Predicted Effects of Nanobody Mutations at a Mixed Surface of the PhiH1 Repressor

The target is the PhiH1 repressor from Halobacteria, shown here as a sequence that may be only one domain of the protein. The site poses a mixed chemical problem: greasy leucine, valine and isoleucine side chains lie among acidic and basic ones, so a binder has to cover the first without leaving the second badly matched. The binder is a nanobody, a single antibody domain that reaches its target mainly through three loops, CDR1 to CDR3. Structures and binding outcomes alike are computed, not measured: a structure prediction model scores each interface, and each call on binding rests on that score.

Target sequence: MSRADDRILEHLSERGPDTPKEMADSGCVRFSRQHINQRCKKLVTYGLLVHLENGVYDITRDGKQYLDGELDARDLEAK
Starting nanobody sequence: QVQLQESGGGLVQAGGSLRLSCAASGNSDLLYIMGWYRQAPGKEREFVAAINWNGFAYYADSVKGRFTISRDNAKNTVYLQMNSLKPEDTAVYYCASALRSYWGQGTQVTVSS

Predicted complex (target, then binder):
């Protein structure tokens, strides 16, 4: 897990489905569009995000549980 | 396990409206993000709309402004209100979990000119 990952999950949880471009442009996720895009793809592999279409992502139940402290990221990465 | 059952399809004239329903049963954890997809003859299945547990919705550009997705969490049911229908909306519409692990059988929507 990266520092950007928590910011992405927080943004999607609070503001709904969005793209890496819009997350970067909003100023709420202060990382480059390219970095956000790379992390979104990784978070999908962890089951914390889903890709809806055309670069749009949304947070999953596991992603919400991670933010709430109910799911340990180390358990996801160890797999 | 999740079971998804679509209903509300039919034949409608262009400019008309239909409301699709998707009743879900089974493990509610897998229903956190629900969506609608459609497949026209000879085409690949394409995304239409999705809605998450908080009620945030996302729409494909081709339907934005005409279709509205909603959910009733007490009934585990997702709705797709389709307005201003066009012949190009003709397709089989499928309800799915957003993880695409579970799909309904589909409901036919036919829009005549």
């Amino acid at each position: 897990m990266s520092r950007a990952d928590d910011r992405i999950l927080e943004h999607l949880s609070e503001r709904g489905p969005d793209t890496p471009k819009e997350m970067a442009d909003s100023g709420c996720v202060r990382f480059s569009r390219q970095h956000i895009n790379q992390r979104c793809k990784k978070l999908v592999t962890y089951g914390l995000l889903v890709h809806l279409e055309n670069g749009v992502y949304d947070i999953t139940r596991d992603g919400k549980q991670y933010l709430d402290g109910e799911l340990d990221a180390r358990d996801l990465e160890a797999k | 396990q999740v079971q998804l059952q679509e209903s509300g399809g039919g034949l409608v004239q262009a400019g008309g409206s239909l409301r699709l329903s998707c009743a879900a049963s089974g493990n509610s954890d897998l229903l956190y993000i629900m969506g609608w997809y459609r497949q026209a003859p000879g085409k690949e299945r394409e995304f239409v709309a999705a809605i998450n547990w908080n009620g945030f919705a996302y729409y494909a550009d081709s339907v934005k402004g005409r279709f509205t997705i909603s959910r009733d969490n007490a009934k585990n049911t997702v709705y797709l209100q389709m307005n201003s229908l066009k012949p190009e909306d003709t397709a089989v519409y499928y309800c799915a979990s957003a993880l695409r692990s579970y799909w309904g059988q589909g409901t036919q929507v036919t829009v005549s000119s």

Residues are numbered sequentially along each chain shown, not by an antibody scheme. In the starting model, CDR1 of the binder places Asp29 in a salt bridge with target Arg61, Tyr32 against target Thr60 and Arg61, and Ile33 against target Val50 and Asp58. In CDR2, Ala50 touches target Leu52, Asn52 hydrogen-bonds to target Asp58, Phe56 covers target Arg15, Gly16 and Pro17, and Tyr58 lies on target Pro17, Leu52 and Val56. Framework Phe47 meets target Leu52 and Glu53. In CDR3, Leu99 rests on target Val50, and the Arg100 side chain hydrogen-bonds to the backbone of target His51 and Leu52. This is the first working design.

1. The first candidate carries Ile33Trp in CDR1 and Tyr58Phe in CDR2. With these mutations, the binder appears to bind the target less tightly, by prediction, and the working design stands. Ile33 had touched target Val50 and Asp58, and Tyr58 had covered target Pro17, Leu52 and Val56. The model gives no reliable placement for either replacement. Tryptophan is much larger than isoleucine and may crowd its surroundings, but the two effects cannot be separated.

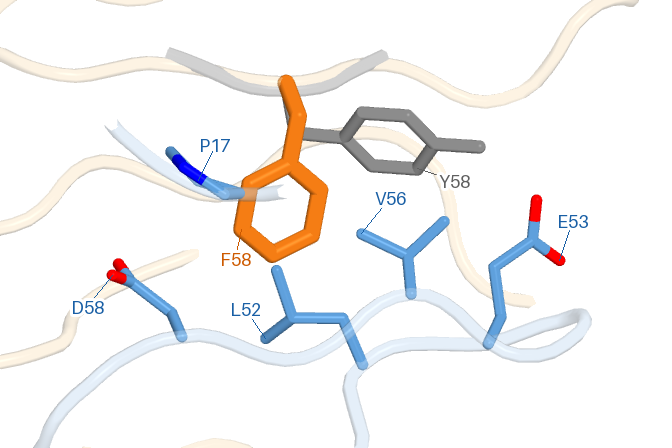
Close-up of Tyr58Phe laid onto the earlier design's pose, with the old side chain gray, the new one orange and target residues Pro17, Leu52, Glu53, Val56 and Asp58 blue. These views use one predicted model apiece and draw its polar contacts as dashes; a bond that most other predictions lack is treated as absent in the text.

2. The next candidate has a single CDR2 mutation, Phe56Ser. The binding call is weakened relative to the working design, which is kept. Phe56 had covered target Arg15, Gly16 and Pro17 with its aromatic ring; the modelled position of Ser56 is too uncertain to read. Serine is small and polar, so the likely cost is the loss of that broad contact surface.

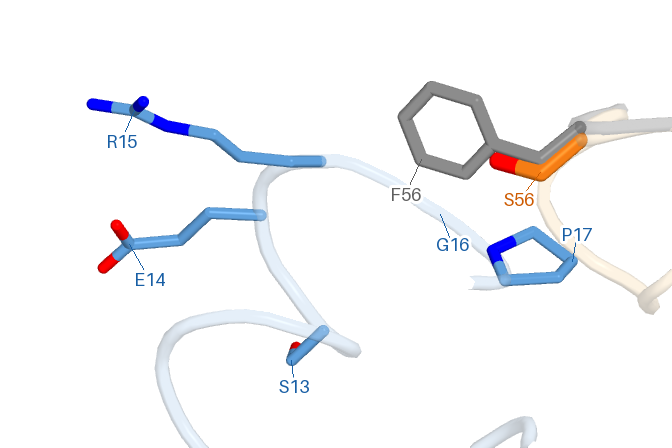
Close-up of Phe56Ser laid onto the earlier design's pose, with target residues Ser13, Glu14, Arg15, Gly16 and Pro17.

3. This candidate combines Tyr32Thr in CDR1 with Asn52Ile and Tyr58Trp in CDR2. The predicted grip of the variant on the target loosens, and none of the three is carried forward. Tyr32 had lain against target Thr60 and Arg61, Asn52 had hydrogen-bonded to target Asp58, and Tyr58 had covered target Pro17, Leu52 and Val56. No dependable pose emerges for the new side chains. Isoleucine cannot replace the side-chain hydrogen bond of Asn52, which may contribute, though the blame cannot be divided.

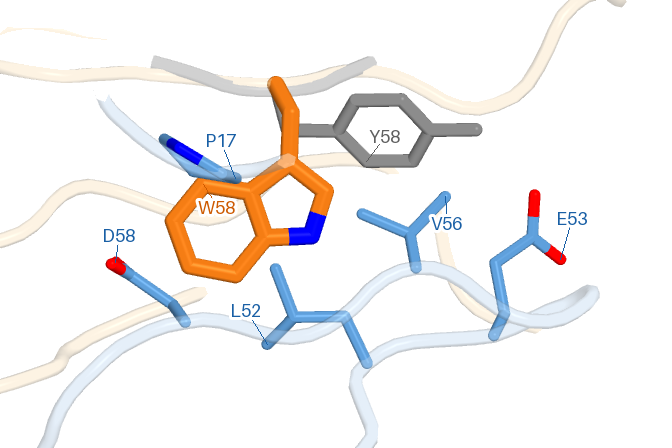
Close-up of Tyr58Trp laid onto the earlier design's pose, with target residues Pro17, Leu52, Glu53, Val56 and Asp58.

4. Phe56Asp is the only mutation in this candidate. It underperforms the working design in predicted binding and is set aside. The position faces target Arg15, Gly16 and Pro17, so an acidic side chain might seem a natural partner for the arginine. The model, however, offers no trustworthy placement for Asp56. A plausible reading is that one possible charge pairing does not make up for the lost aromatic surface.

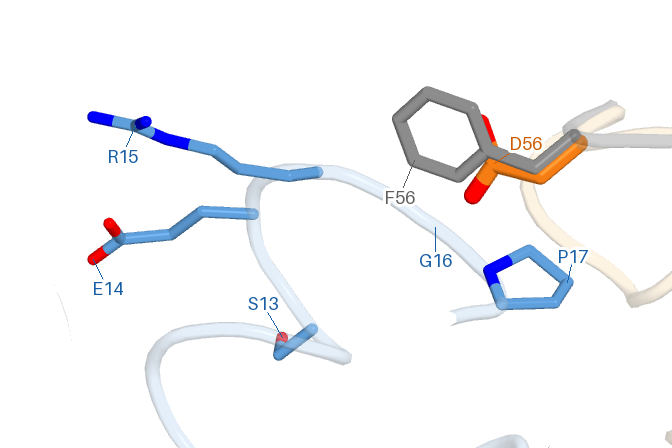
Close-up of Phe56Asp laid onto the earlier design's pose, with target residues Ser13, Glu14, Arg15, Gly16 and Pro17.

5. Here Phe56Tyr in CDR2 joins Ala98His and Leu99Ala in CDR3. The set likely disfavors complex formation, and the working design is unchanged. Phe56 had covered target Arg15, Gly16 and Pro17, Leu99 had rested on target Val50, and Ala98 had made only slight contact with target Val50 and Leu52. The new contacts cannot be read with confidence. Alanine at 99 offers less greasy surface to the valine, one possible cause among three changes.

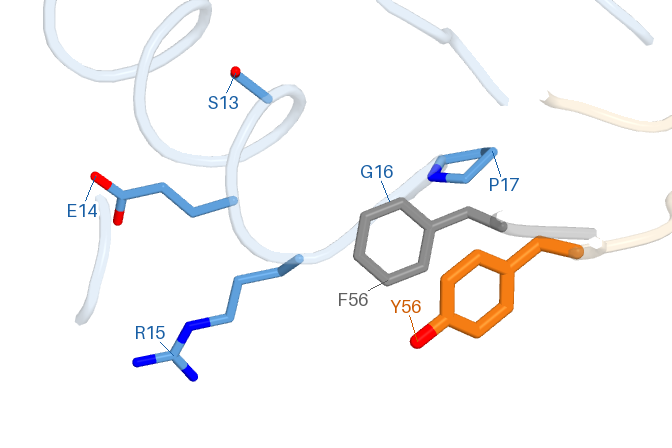
Close-up of Phe56Tyr, with target residues Ser13, Glu14, Arg15, Gly16 and Pro17.

6. This candidate carries Asp29Asn and Tyr32Leu in CDR1 and Leu99Tyr in CDR3. With the three mutations, the binder is predicted to bind less tightly, and all are dropped. Asp29 had formed a salt bridge with target Arg61, Tyr32 had covered target Thr60 and Arg61, and Leu99 had met target Val50. The model does not settle on a pose for the replacements. Asparagine is uncharged and cannot keep the salt bridge, but the group does not show which change matters most.

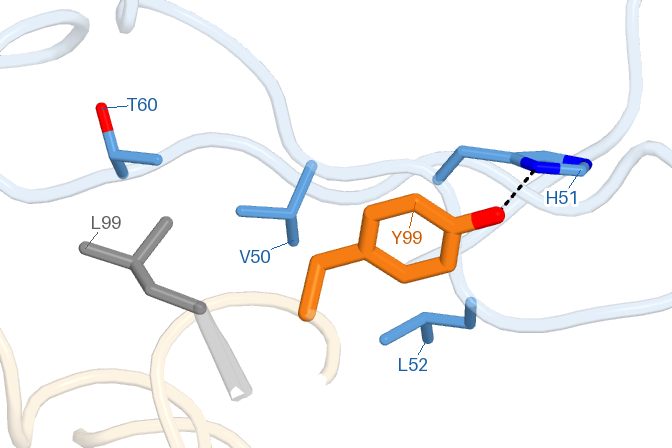
Close-up of Leu99Tyr, with target residues Val50, His51, Leu52 and Thr60.

7. The pair in this candidate is Asn52Arg and Tyr58His, both in CDR2. The binding call is much improved relative to the working design, and both mutations are carried forward. Asn52 had hydrogen-bonded to target Asp58. Arg52 instead forms a salt bridge with it, lies against target Ser13, and hydrogen-bonds through its side chain to the backbone of target Leu12 and Ser13. His58 keeps the contacts of Tyr58 with target Pro17, Leu52 and Val56 and adds contact and a hydrogen bond with target Glu53. Phe56 gives up its contact with target Pro17. Better matching of the site's acidic residues probably helps, though neither mutation is isolated.

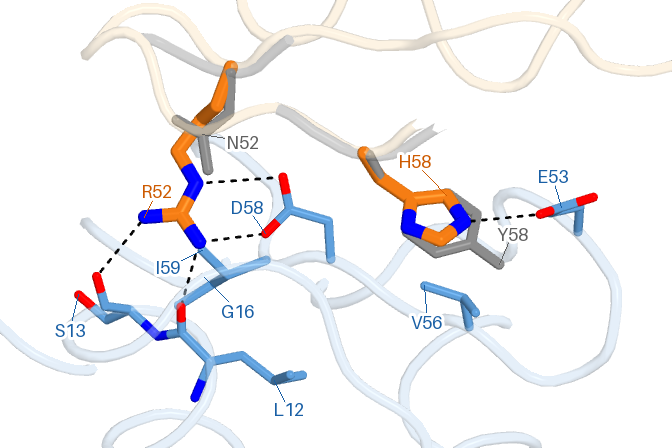
Close-up of Tyr58His and Asn52Arg, with target residues Leu12, Ser13, Gly16, Glu53, Val56, Asp58 and Ile59.

8. Tyr32Asn in CDR1 is combined with Phe56Ser and Tyr59Leu in CDR2. The predicted grip on the target loosens greatly, and the set is rejected. In the working design, Tyr32 covers target Thr60 and Arg61, Phe56 covers target Glu14, Arg15 and Gly16, and Tyr59 only grazes target Glu53. The replacements have no reliable modelled contacts. Two aromatic rings at the interface give way to small polar side chains, a likely but unseparated cause.

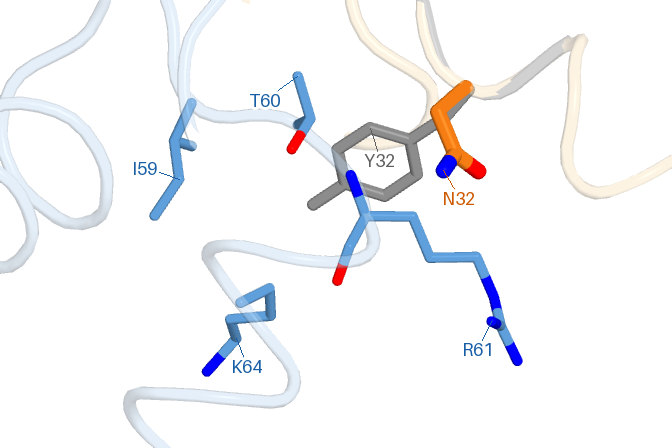
Close-up of Tyr32Asn laid onto the earlier design's pose, with target residues Ile59, Thr60, Arg61 and Lys64.

9. Leu30Asp, in CDR1, is tested alone. It outperforms the working design in predicted binding and is carried forward. Neither Leu30 nor Asp30 makes a steady contact with the target, so the mutated side chain does not explain the gain directly. The one recorded change lies elsewhere: binder Ala98 now rests against target Val50. Whether that small contact accounts for the improvement remains open.

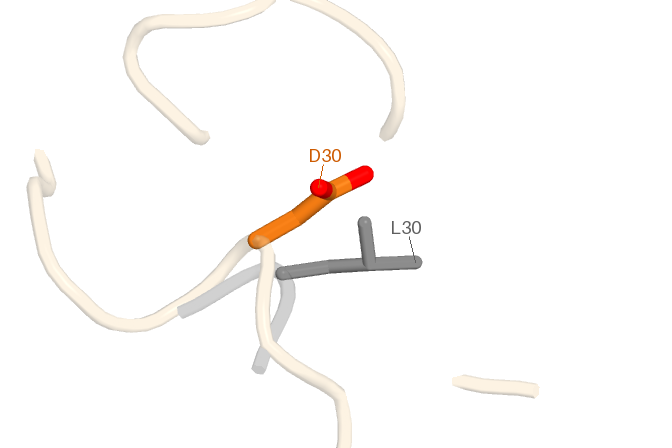
Close-up of Leu30Asp, where no target residue is close enough to be drawn.

10. This candidate carries Tyr32Phe in CDR1, Arg52Ser in CDR2 and Arg100Tyr in CDR3. The set likely disfavors complex formation strongly, and the working design stays in place. Phe32 retains the contacts with target Thr60 and Arg61. Ser52 keeps a hydrogen bond to target Asp58 but loses the salt bridge and the links to target Leu12 and Ser13. Tyr100 loses the hydrogen bond to the backbone of target Leu52, and Ala98 leaves target Val50. New contacts from binder Trp53 to target Lys64 and Phe56 to target Pro17 do not compensate. The loss of charge pairing at 52 is a reasonable suspect, not a proven one.

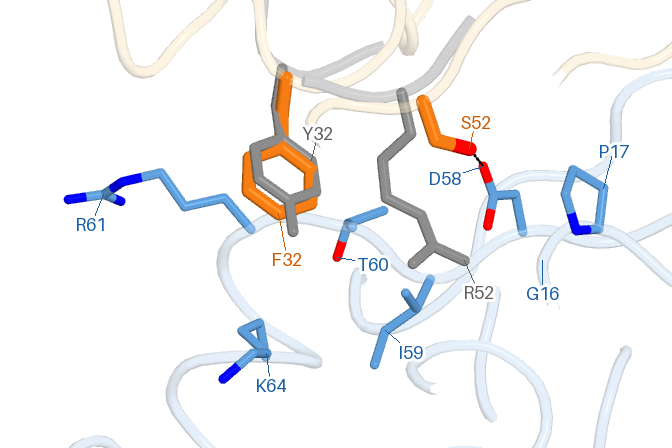
Close-up of Arg52Ser and Tyr32Phe, with target residues Gly16, Pro17, Asp58, Ile59, Thr60, Arg61 and Lys64.

11. The mutations are Asp29Asn in CDR1, Tyr59His in CDR2 and Arg100Lys in CDR3. With them, the binder appears to bind more tightly, by prediction, and all three join the working design. The contacts do not explain why. Asn29 still touches target Arg61 but gives up the salt bridge, His59 grazes target Glu53 much as Tyr59 did, and Lys100 loses the hydrogen bond to the backbone of target Leu52. The gain belongs to the group and cannot be assigned to any member.

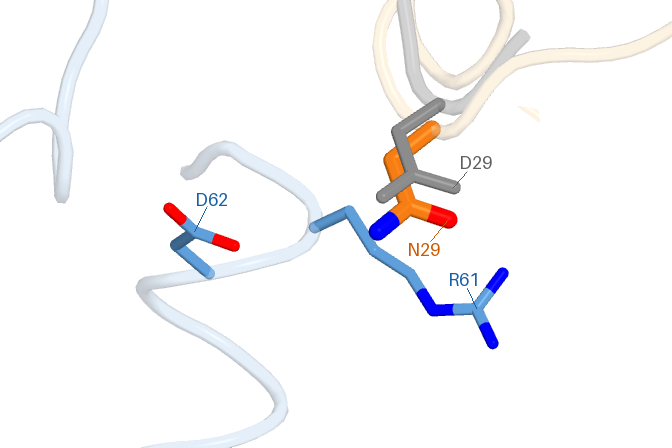
Close-up of Asp29Asn, with target residues Arg61 and Asp62.

12. Ile33Tyr in CDR1, Phe56Thr in CDR2 and Ala98Pro in CDR3 are introduced together. The binding call is much weakened relative to the working design, and none is kept. Ile33 touches target Asp58, Phe56 covers target Glu14, Arg15 and Gly16, and Ala98 meets target Val50; none of the replacements settles into a clear pose. Threonine offers much less surface than phenylalanine, which may explain part of the loss, but the other two changes may also contribute.

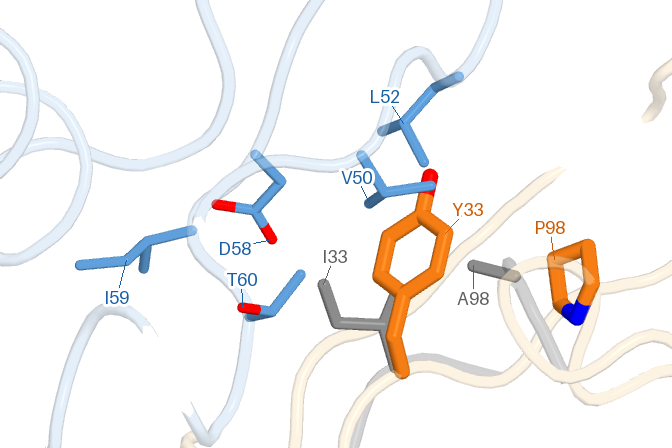
Close-up of Ile33Tyr and Ala98Pro laid onto the earlier design's pose, with target residues Val50, Leu52, Asp58, Ile59 and Thr60.

13. Two arginines enter here, Tyr32Arg in CDR1 and His58Arg in CDR2. The variant's predicted grip on the target loosens greatly, and both are discarded. Tyr32 covers target Thr60 and Arg61, while His58 touches target Pro17, Glu53 and Val56 and hydrogen-bonds to Glu53. Neither arginine is placed with confidence. At position 32, a positive charge would sit near the like charge of target Arg61, a probable source of repulsion, but the separate effects are unknown.

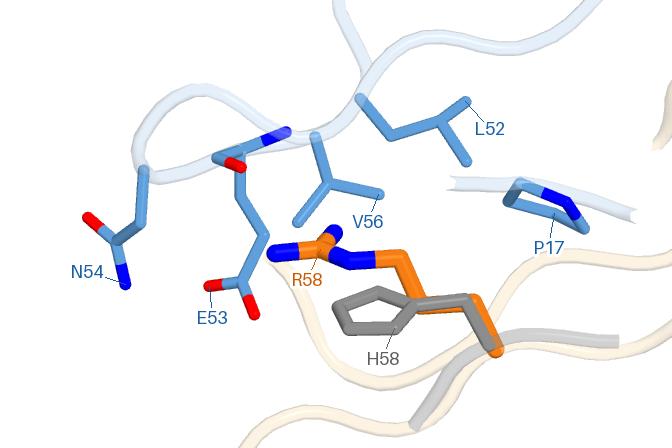
Close-up of His58Arg laid onto the earlier design's pose, with target residues Pro17, Leu52, Glu53, Asn54 and Val56.

14. This candidate pairs Tyr32Ile in CDR1 with Phe56Tyr in CDR2. It falls far short of the working design in predicted binding, and neither mutation is adopted. Tyr32 had covered target Thr60 and Arg61, and Phe56 had covered target Glu14, Arg15 and Gly16; the modelled contacts of both replacements are unclear. Isoleucine lacks the aromatic ring of tyrosine, which may matter beside the arginine, though this pair alone cannot show it.

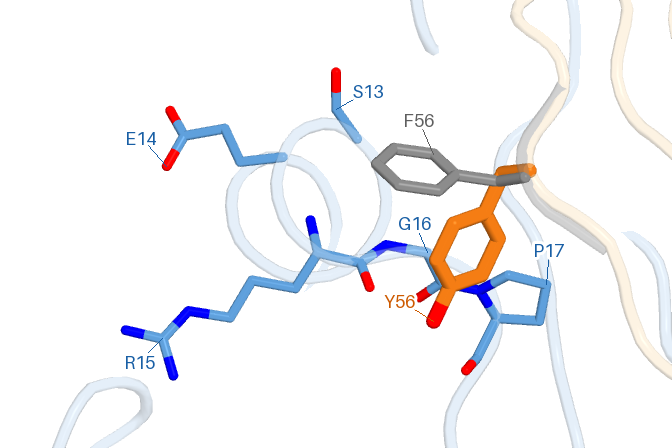
Close-up of Phe56Tyr laid onto the earlier design's pose, with target residues Ser13, Glu14, Arg15, Gly16 and Pro17.

15. Phe56Tyr now stands alone on the same working design. It likely leaves complex formation about unaffected, so the working design keeps Phe56. Tyr56 retains the contacts with target Glu14, Arg15 and Gly16, and its side chain adds a hydrogen bond to the backbone of Glu14. Preserving the aromatic surface probably preserves the predicted binding, while the extra bond brings no clear gain. By comparison, the large loss in the preceding pair points to Tyr32Ile, or to its combination with Tyr56.

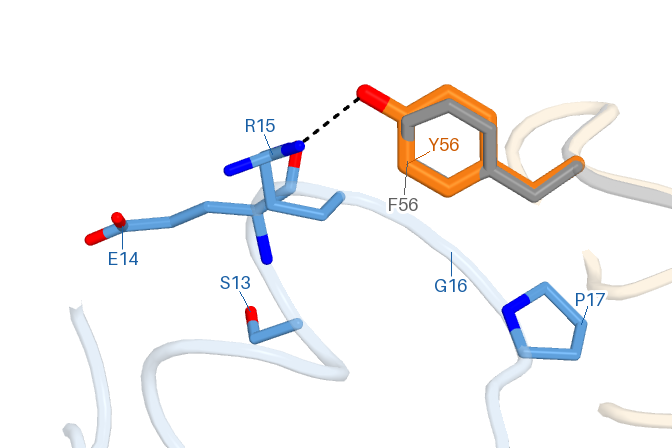
Close-up of Phe56Tyr, with target residues Ser13, Glu14, Arg15, Gly16 and Pro17.

16. Two lysines are introduced, Tyr32Lys in CDR1 and Arg52Lys in CDR2. With both, the binder is predicted to bind far less tightly, and the working design is retained. Tyr32 covers target Thr60 and Arg61; Arg52 pairs with target Asp58, touches target Ser13, and hydrogen-bonds to the backbone of target Leu12 and Ser13. The lysines have no dependable pose. Lys52 keeps the positive charge, but Lys32 adds one near target Arg61, so repulsion there is a plausible contributor.

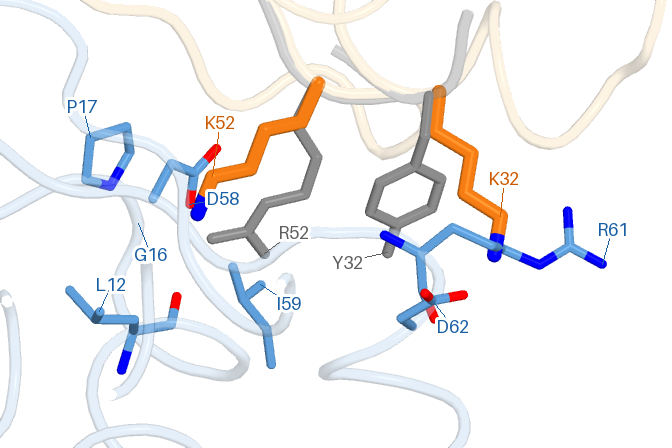
Close-up of Arg52Lys and Tyr32Lys laid onto the earlier design's pose, with target residues Leu12, Gly16, Pro17, Asp58, Ile59, Arg61 and Asp62.

17. Ala98Glu, in CDR3, is the sole mutation. The binding call is weakened relative to the working design, and Ala98 remains. Ala98 rests against target Val50, whereas Glu98 lies against target Thr60 instead. A charged side chain is a poor match for a greasy valine, which likely underlies the lost contact and perhaps the weaker call.

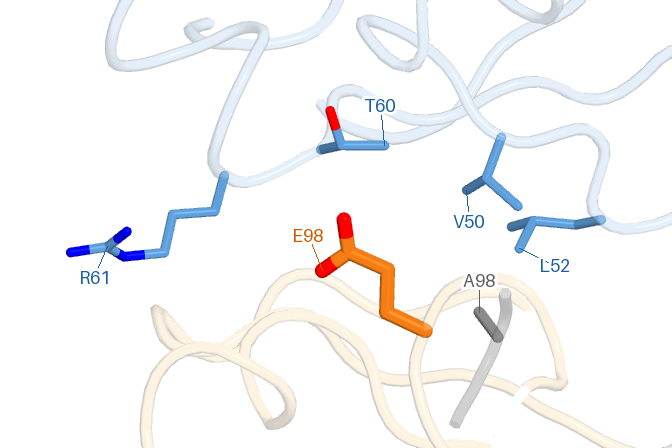
Close-up of Ala98Glu, with target residues Val50, Leu52, Thr60 and Arg61.

The best design overall is the working design reached with candidate 11. It differs from the start by Asp29Asn, Leu30Asp, Asn52Arg, Tyr58His, Tyr59His and Arg100Lys. Its binding is predicted to be far better than that of the start, and its modelled interface is confident.

Final nanobody sequence: QVQLQESGGGLVQAGGSLRLSCAASGNSNDLYIMGWYRQAPGKEREFVAAIRWNGFAHHADSVKGRFTISRDNAKNTVYLQMNSLKPEDTAVYYCASALKSYWGQGTQVTVSS

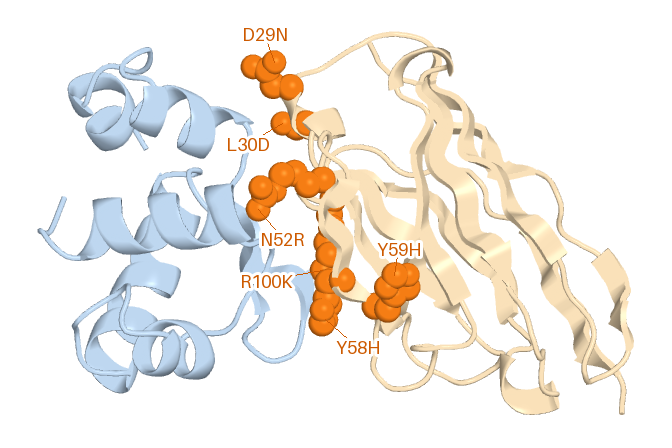
The whole final complex, with the target pale blue, the binder pale orange and the side chains that differ from the start shown as orange spheres.

For this target, the predictions favor a binder that meets each part of the site with a different kind of side chain. Position 56 needs an aromatic ring over target Glu14, Arg15 and Gly16: phenylalanine and tyrosine are about equal in the final setting, while serine and aspartate are each worse alone. Position 32 also appears to need its aromatic tyrosine beside target Thr60 and Arg61. Small, aliphatic and positively charged replacements appear only in weakened candidates, and the evidence is strongest against isoleucine. Phenylalanine preserves the contacts there but was never tested alone.

Arginine at 52 and histidine at 58 are favored as a pair, engaging target Asp58 and Glu53 respectively. Serine or lysine at 52, and arginine at 58, appear in much weaker sets, though always with other changes. The predictions also support keeping isoleucine at 33, alanine at 98 and leucine at 99 near target Val50 and Asp58. Of these, only the case against glutamate at 98 rests on a single mutation; larger aromatics at 33 and changes at 99 come with companions.

Some gains lie outside the visible contacts. Aspartate at 30 helps in the model without touching the target, and the combined changes at 29, 59 and 100 help even though a salt bridge and a hydrogen bond disappear. Counting contacts is therefore not enough. What the predictions advise against most clearly is stripping the aromatic surface from position 56; adding positive charge at 32, near target Arg61, also looks unwise.